A minibinder for an archaeal nucleotidyltransferase domain-containing protein

The starting design is an 81-residue helical minibinder, set against a nucleotidyltransferase domain-containing protein from a Euryarchaeota archaeon. All the structures and effects described here come from computation, not from experiment.

Target sequence: MVRRIVERFDPQRIILFGSRARGSARPDSDADLLVVMDVEGSRFEATTRVRMCVRGMGLPKDIVVVTPRDMEKYADAAGSVIQAALREGKVLYERAAG

Starting design: MTLREEFEQDFRPWAVEYLLKKRPGMSREEANELFDFQMEGAKESPQVAKQVKDFIIEIAEGTGDYKRAARLVEKFKRAQQ

Structure prediction before any mutation:
């Protein structure tokens, strides 16, 4: 799953959050992913493409796509899903610097 | 006016004023952009929807205005149906 997203979209980062990130998940629990990547067009369309890429693989149930600029702007912002993911989440993938 | 438009009209001023208070360097334009970013995400993501609800509660805890928070959470639930 993570590897397929990386191969197709070349994201900067993938963060797991929600019940799976807290370590309380059961085998059938939803996994929630924040995917940090460049977006052409709308984030809604990008989210749809990532969801379709992993369709039929079972998990995750929810994917949120944000840009690297969104991460810079909102990492410290009260009221952002980005701050929530950074506080609760586990980094599953991070692109090497360079 | 749709239920979502009604919710956003009610919640936006309260959320923006709180954001401006919590982040002195944030402009009103930036606060409104974050608000729009979260509202758009909530339409398609249960995670973002949960964060919106959590944020309403955070503002209530920071301001003491639990009556407004209860009203907004109810409006949000209806808007998300």
């Amino acid at each position: 799953m993570v590897r397929r997203i990386v191969e197709r979209f070349d994201p900067q980062r993938i963060i797991l959050f929600g019940s799976r990130a807290r370590g309380s998940a059961r085998p059938d629990s939803d996994a929630d992913l924040l995917v940090v990547m460049d977006v052409e067009g709308s984030r809604f369309e990008a989210t749809t493409r990532v969801r379709m890429c992993v369709r039929g693989m079972g998990l995750p149930k929810d994917i949120v796509v944000v840009t690297p600029r969104d991460m810079e702007k909102y990492a410290d912002a009260a009221g952002s899903v980005i701050q929530a993911a950074l506080r609760e989440g586990k980094v599953l993938y991070e692109r090497a610097a360079g | 006016m749709t239920l979502r438009e009604e919710f956003e009209q009610d919640f936006r001023p309260w959320a923006v004023e709180y954001l401006l208070k919590k982040r002195p360097g944030m402009s009103r334009e930036e606060a409104n952009e974050l608000f729009d970013f979260q509202m758009e995400g909530a339409k398609e993501s249960p995670q973002v929807a949960k964060q919106v609800k959590d944020f309403i509660i955070e503002i209530a805890e920071g301001t003491g205005d639990y009556k407004r928070a209860a009203r907004l959470v109810e409006k949000f639930k209806r808007a998300q149906q």

The binder's second helix lays F37 among target R43, V66, D70, Y74 and I82, with binder L34 and Q38 nearby. Its third helix brings Q47 and V48 to the target's strands around D62 and V64. A target loop running from D76 to S80 meets all three helices. Each step below makes one or more swaps in the current lead, the best design up to that point, and is compared with it.

The first step is Q51L, and the model output is greatly impaired binding. Binder Q51, in the third helix, rests against target G79 and S80. Leucine is branched and has no polar tip, which may suit this stretch of loop poorly. The variant cannot be placed reliably on the target, so that explanation remains an inference.

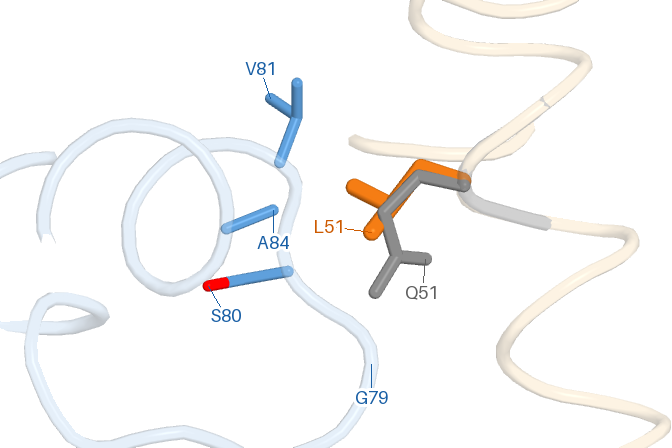
Q51L, laid onto the earlier design's pose near target G79, S80 and V81, with the old side chain gray, the new one orange and target residues blue. The close-ups each come from a single predicted structure, whose polar contacts are dashed; a bond that most other predictions lack is treated as absent in the text.

Relative to the current lead, L34W is predicted to bind far worse. Binder L34, in the second helix, sits against target Y74 and S80. With tryptophan there, no dependable pose emerges. Both side chains are hydrophobic, so a plausible cause is size: a rigid double ring may not fit where leucine does.

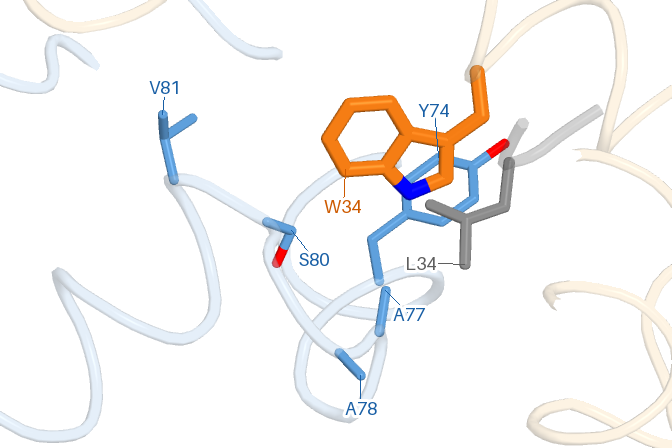
L34W beside target Y74, A77, A78 and S80.

The expected effect of R23L/F37L is that binding gets weaker. Binder R23 lies in the loop after the first helix and touches target D76, while binder F37 fills the largely hydrophobic patch around target Y74. The pair removes a positive charge and an aromatic ring at once. The resulting pose is uncertain, and this step cannot divide the loss between the swaps.

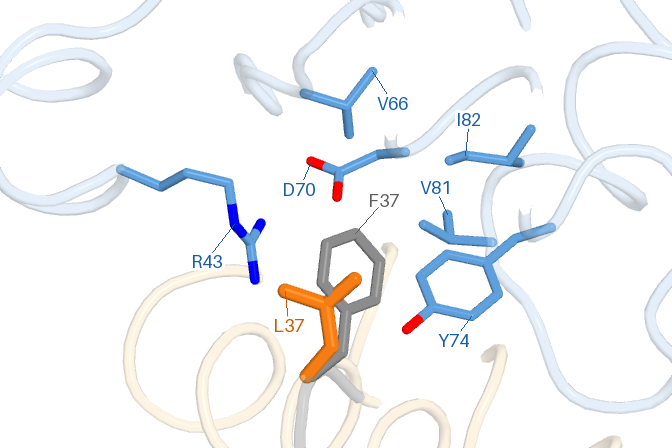
F37L, laid onto the earlier design's pose among target R43, V66, D70, Y74 and I82.

For L19D/Q47H, the model points to impaired binding. Binder L19, in the first helix, leans on target A78. Binder Q47 lies against target F17, D32 and D62, and its backbone hydrogen-bonds to D62. Aspartate puts a charge next to a methyl group, and histidine replaces a flexible chain with a stiff ring. Either could be the trouble, and there is no trustworthy pose to decide between them.

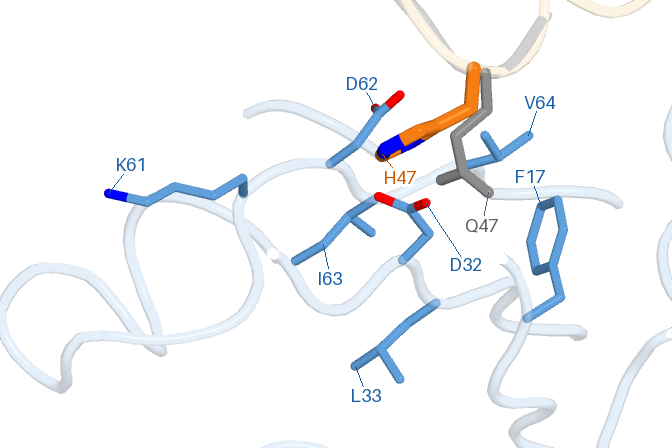
Q47H, laid onto the earlier design's pose near target F17, D32, D62 and V64.

On its own, F37L is predicted to bind worse than the current lead. The variant again lacks a settled pose, so this swap is enough to cause a predicted loss without help from R23L. Leucine keeps the hydrophobic character of phenylalanine but not its broad, flat face. The patch between target R43 and Y74 therefore seems to need more than a greasy side chain.

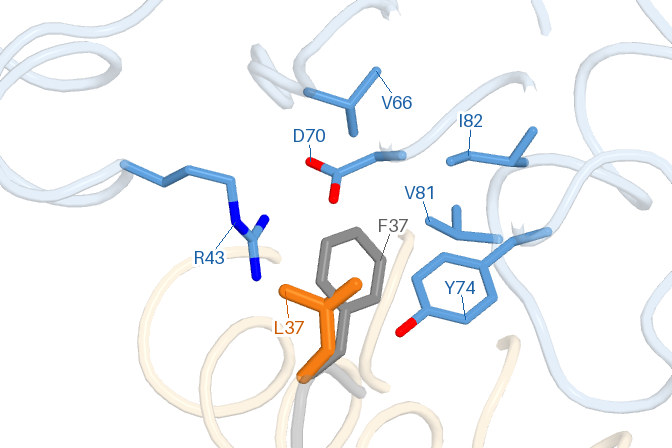
F37L, laid onto the earlier design's pose, with target R43, D70, Y74 and I82 around it.

With L19H/R23A, binding is expected to get weaker. These swaps alter the binder residues that touch target A78 and D76, making the first more polar and cutting the second back to a methyl group. The model finds no clear placement for the variant, and neither swap can be singled out.

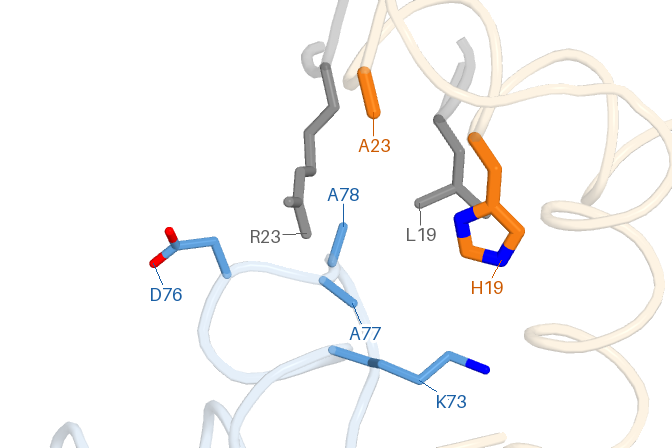
L19H and R23A near target K73, D76, A77 and A78.

The model output for L19Y is essentially unaltered binding. Tyrosine rests on target A78 as leucine does. Binder K22 gains a contact with A78, while binder L34 loses touch with target S80 and binder Q38 no longer lies against target G79. These shifts may cancel. Position 19 evidently has room for a large ring, but the swap is not kept.

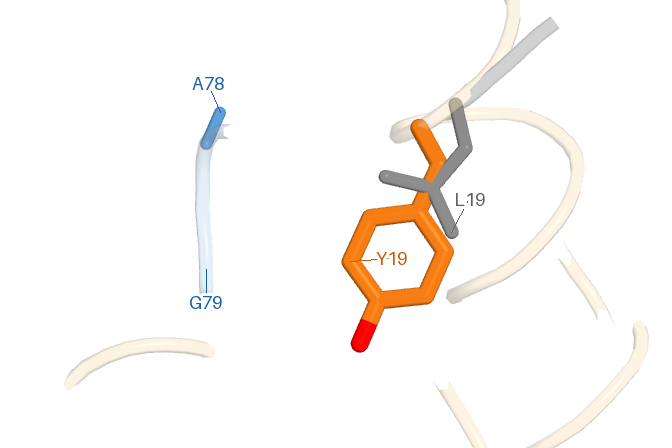
L19Y next to target A78 and G79.

Compared with the current lead, R23G/F37V is predicted to bind worse. Glycine removes the side chain that reaches target D76 and makes the binder's loop more flexible. Valine is even smaller than leucine and should cover less of the patch around target Y74. No reliable pose is found. The result agrees with a need for a ring at position 37, although the glycine may contribute.

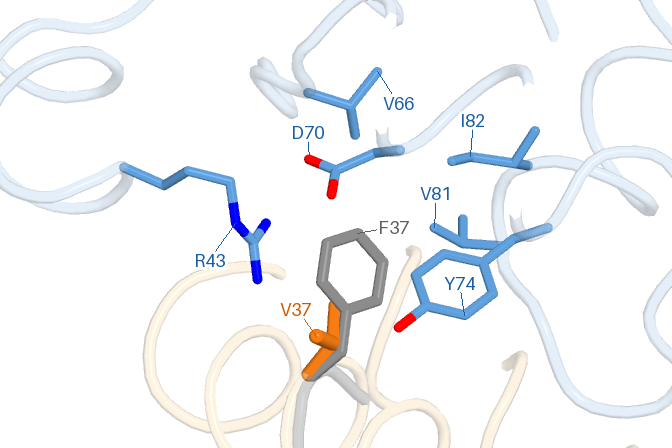
F37V, laid onto the earlier design's pose among target R43, V66, Y74 and I82.

The computed effect of Y18S/F55Y is that binding gets neither stronger nor weaker. Binder Y18 only grazes target A78, and serine makes no lasting contact. Binder F55 lies on target A78 and G79, whereas Y55 meets target F44 because the whole binder sits differently. A similar outcome in a different pose says little about what the original site tolerates, and the lead stays as it is.

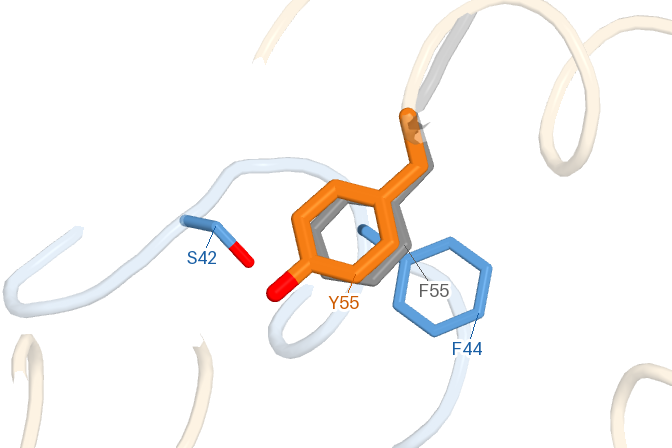
F55Y near target S42 and F44, with the old binder laid onto the new pose.

For R23S, the model indicates improved binding. The arginine's contact with target D76 disappears, serine makes no steady contact in its place, and binder Q51 loses its contact with target G79. These changes do not explain the gain. Serine may suit the binder's own loop, but that is conjecture. The arginine is evidently dispensable, which suggests that the earlier pairs containing R23L, R23A and R23G may have suffered from their other swaps. R23S is carried forward.

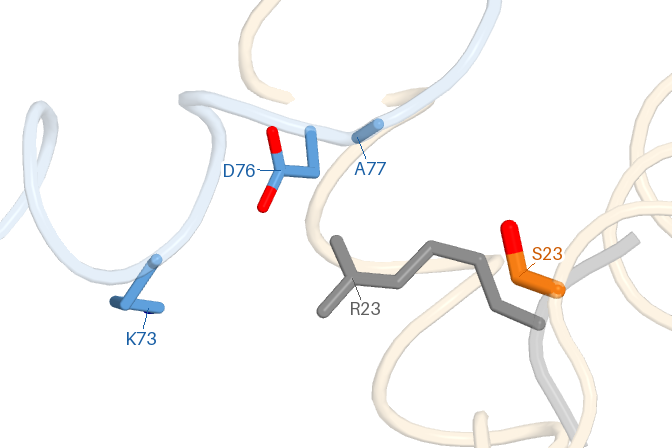
R23S near target K73, D76 and A77.

Relative to this new lead, F37N/E44W is predicted to bind worse. The binder moves to a different pose. Its N37 leaves the patch around target Y74, lying instead against target T48 and M52 and hydrogen-bonding to target R51. Binder E44 touches target F44 and makes a backbone hydrogen bond to target R51, but W44 holds no steady contact. Losing the ring at position 37 could release the binder from its site, though the bulky tryptophan may share the blame.

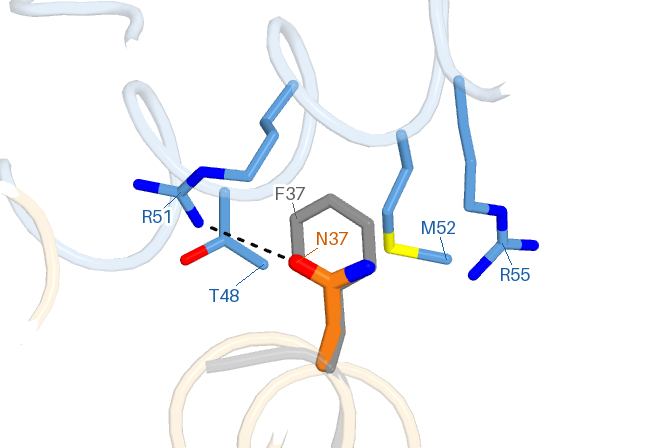
F37N near target T48, R51 and M52, with the old binder laid onto the new pose.

L19I/Q47M is expected to make binding stronger. Binder I19 only brushes target A78. Binder M47 gives up the glutamine's hydrogen bond to target D32, but keeps the backbone bond to target D62 and the contacts with target F17, D32 and D62, and also reaches target V64 and V81. Elsewhere, binder S23 gains a hydrogen bond to the backbone of target A78, and binder V48 loses contact with target V64. A flexible, nonpolar methionine reaching the two valines is an attractive explanation, although neither swap is tested alone. Both enter the lead.

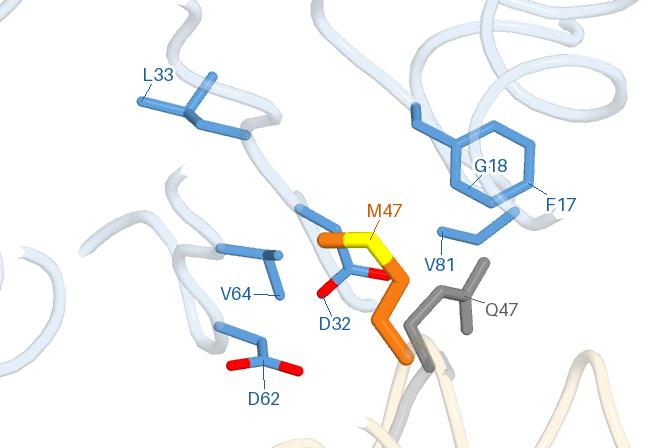
Q47M among target F17, D32, D62, V64 and V81.

The model output for F37Y/P46K is improved binding. Binder Y37 keeps a ring against target R43, D70 and Y74 and adds a hydrogen bond to D70, while the contact with target I82 lapses. In the third helix, binder P46 scarcely reaches target D62, whereas K46 hydrogen-bonds to it through the backbone. Unlike proline, lysine has a backbone NH to donate, so its charge need not be what matters. The bond from binder S23 to target A78 is lost. Either new hydrogen bond could account for the gain, and both swaps are kept.

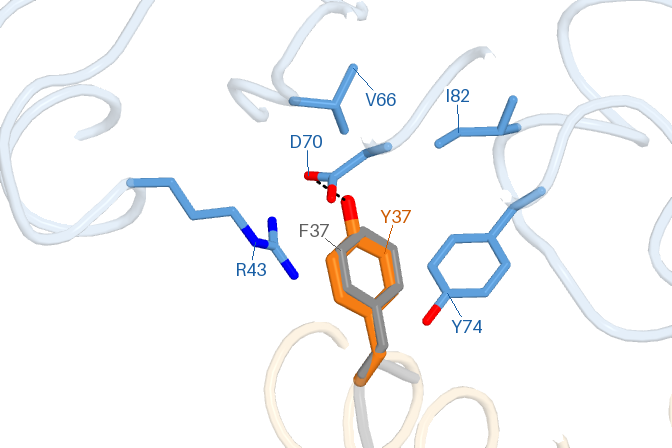
F37Y among target R43, V66, D70, Y74 and I82.

Against the current lead, Q38E/E44V is predicted to bind better. Binder Q38 hydrogen-bonds to the backbone of target G79 and V81. E38 keeps the bond to V81 and lies against target S80 and V81, letting go of G79. A carboxylate is a good acceptor for a backbone NH, which may strengthen the remaining bond. Binder V44 preserves the contact with target F44 and the backbone bond to target R51, and offers the aromatic ring a nonpolar neighbour. The credit cannot be divided, and the pair is carried forward.

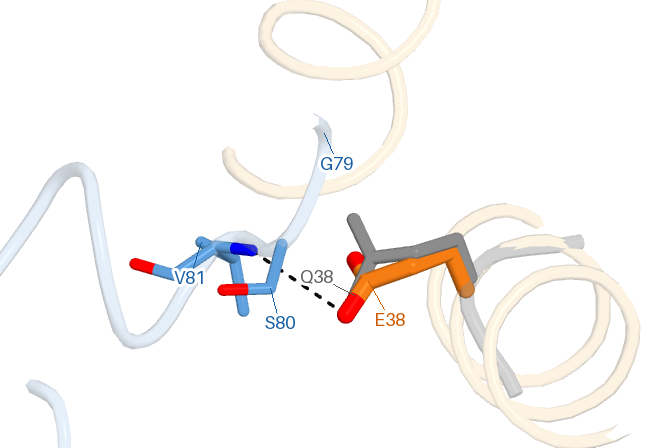
Q38E beside target G79, S80 and V81.

K22E is expected to leave binding about as strong as before. Binder K22, in the first helix, rests on target A78, and glutamate touches it only lightly. Since reversing the charge makes little difference, this contact appears to be peripheral. The lead retains lysine.

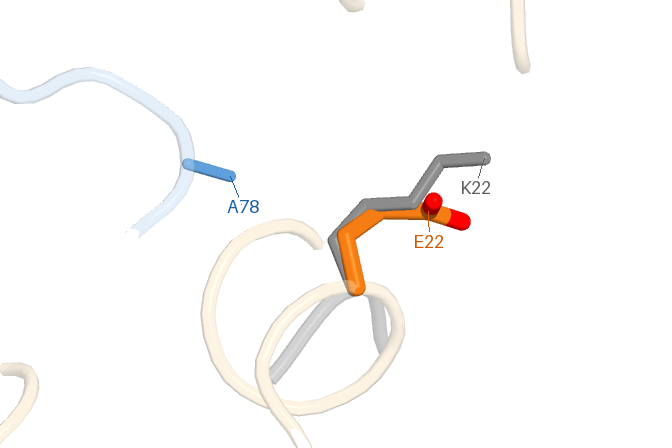
K22E next to target A78.

For E38R/K50R, the model predicts severely impaired binding, with no dependable pose. Arginine at position 38 is longer than glutamate and donates hydrogen bonds instead of accepting them, so it is unlikely to preserve the bond to the backbone of target V81. Binder K50 already sits near the like charge of target R22, and arginine keeps that repulsion. E38R is the more drastic chemical change, but it is not isolated here.

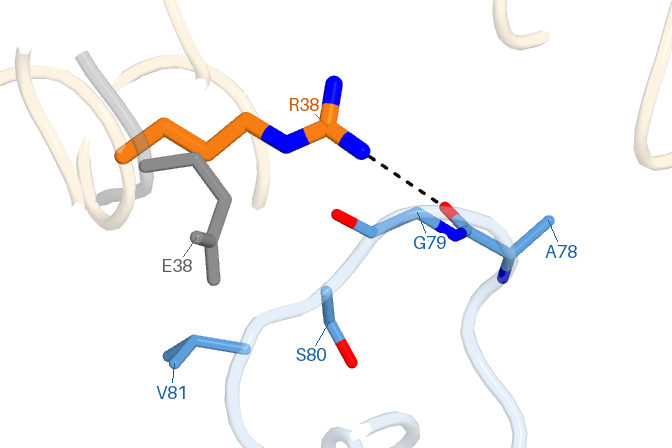
E38R near target A78, G79, S80 and V81.

Relative to the current lead, V48T is predicted to bind worse. Binder V48, in the third helix, presses against target V81. Threonine has nearly the same shape, with a hydroxyl in place of one methyl group, yet it makes only a glancing contact. A new contact between binder Q51 and target S80 does not make up the difference. The spot seems to call for a nonpolar surface.

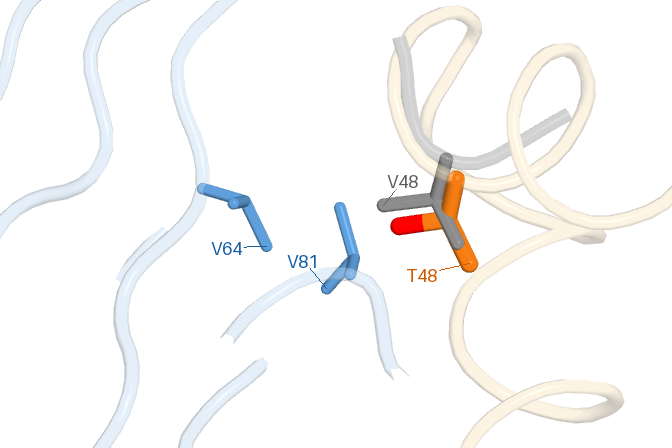
V48T beside target V64 and V81.

The expected effect of Y37K/F55R is that binding gets much weaker. Binder Y37 supplies the ring and hydrogen bond at target Y74 and D70, and binder F55 covers target A78 and G79. Both become flexible, positively charged chains, and the model can no longer place the binder with confidence. Lysine might pair with target D70, but it would also lie near target R43 and cannot replace a ring's flat surface. The share of each swap is unknown.

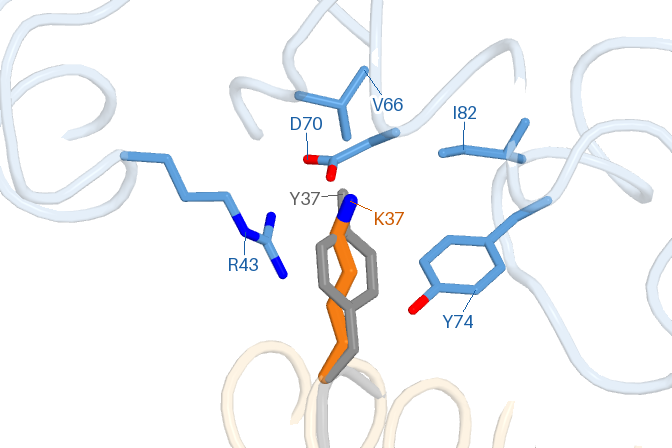
Y37K, laid onto the earlier design's pose among target R43, D70, Y74 and I82.

The best design overall is the lead reached with Q38E/E44V, which carries L19I/R23S/F37Y/Q38E/E44V/P46K/Q47M. It is predicted to bind far better than the starting design, and its interface is modelled with confidence.

Final design: MTLREEFEQDFRPWAVEYILKKSPGMSREEANELFDYEMEGAKVSKMVAKQVKDFIIEIAEGTGDYKRAARLVEKFKRAQQ

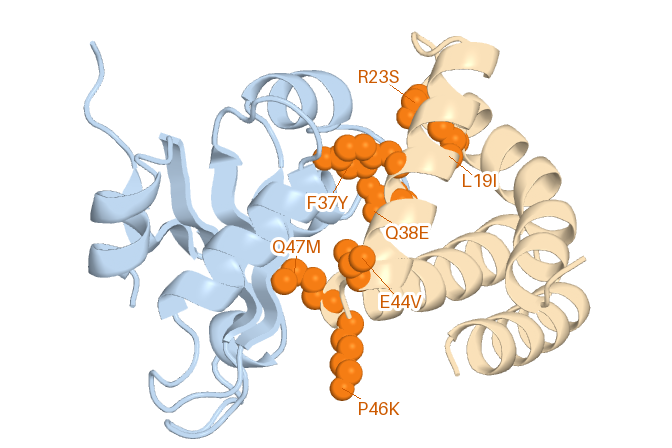
The final complex, with the target pale blue, the binder pale orange and the side chains that differ from the start shown as orange spheres.

For this target, the predictions favor an aromatic ring at binder position 37, set between target R43 and Y74, with tyrosine able to bond to target D70. They favor a hydrogen-bond acceptor such as glutamate at binder position 38, facing the backbone of target V81. Nonpolar side chains suit the neighbouring surface: binder M47 over target F17 and V64, binder V48 against target V81, and binder V44 against target F44. Binder residues 45 to 47 hold target D62 through hydrogen bonds, largely from the backbone. Of these preferences, those for Y37, E38, V44, K46 and M47 rest on paired swaps.

The predictions also favor keeping binder L34 and Q51, retaining F55 over the target loop, and using serine at position 23, while positions 19 and 22 allow some variation. They argue against a non-aromatic residue at 37, tryptophan at 34, leucine at 51 and a polar group at 48, and, less certainly, against arginine at 38 or 55.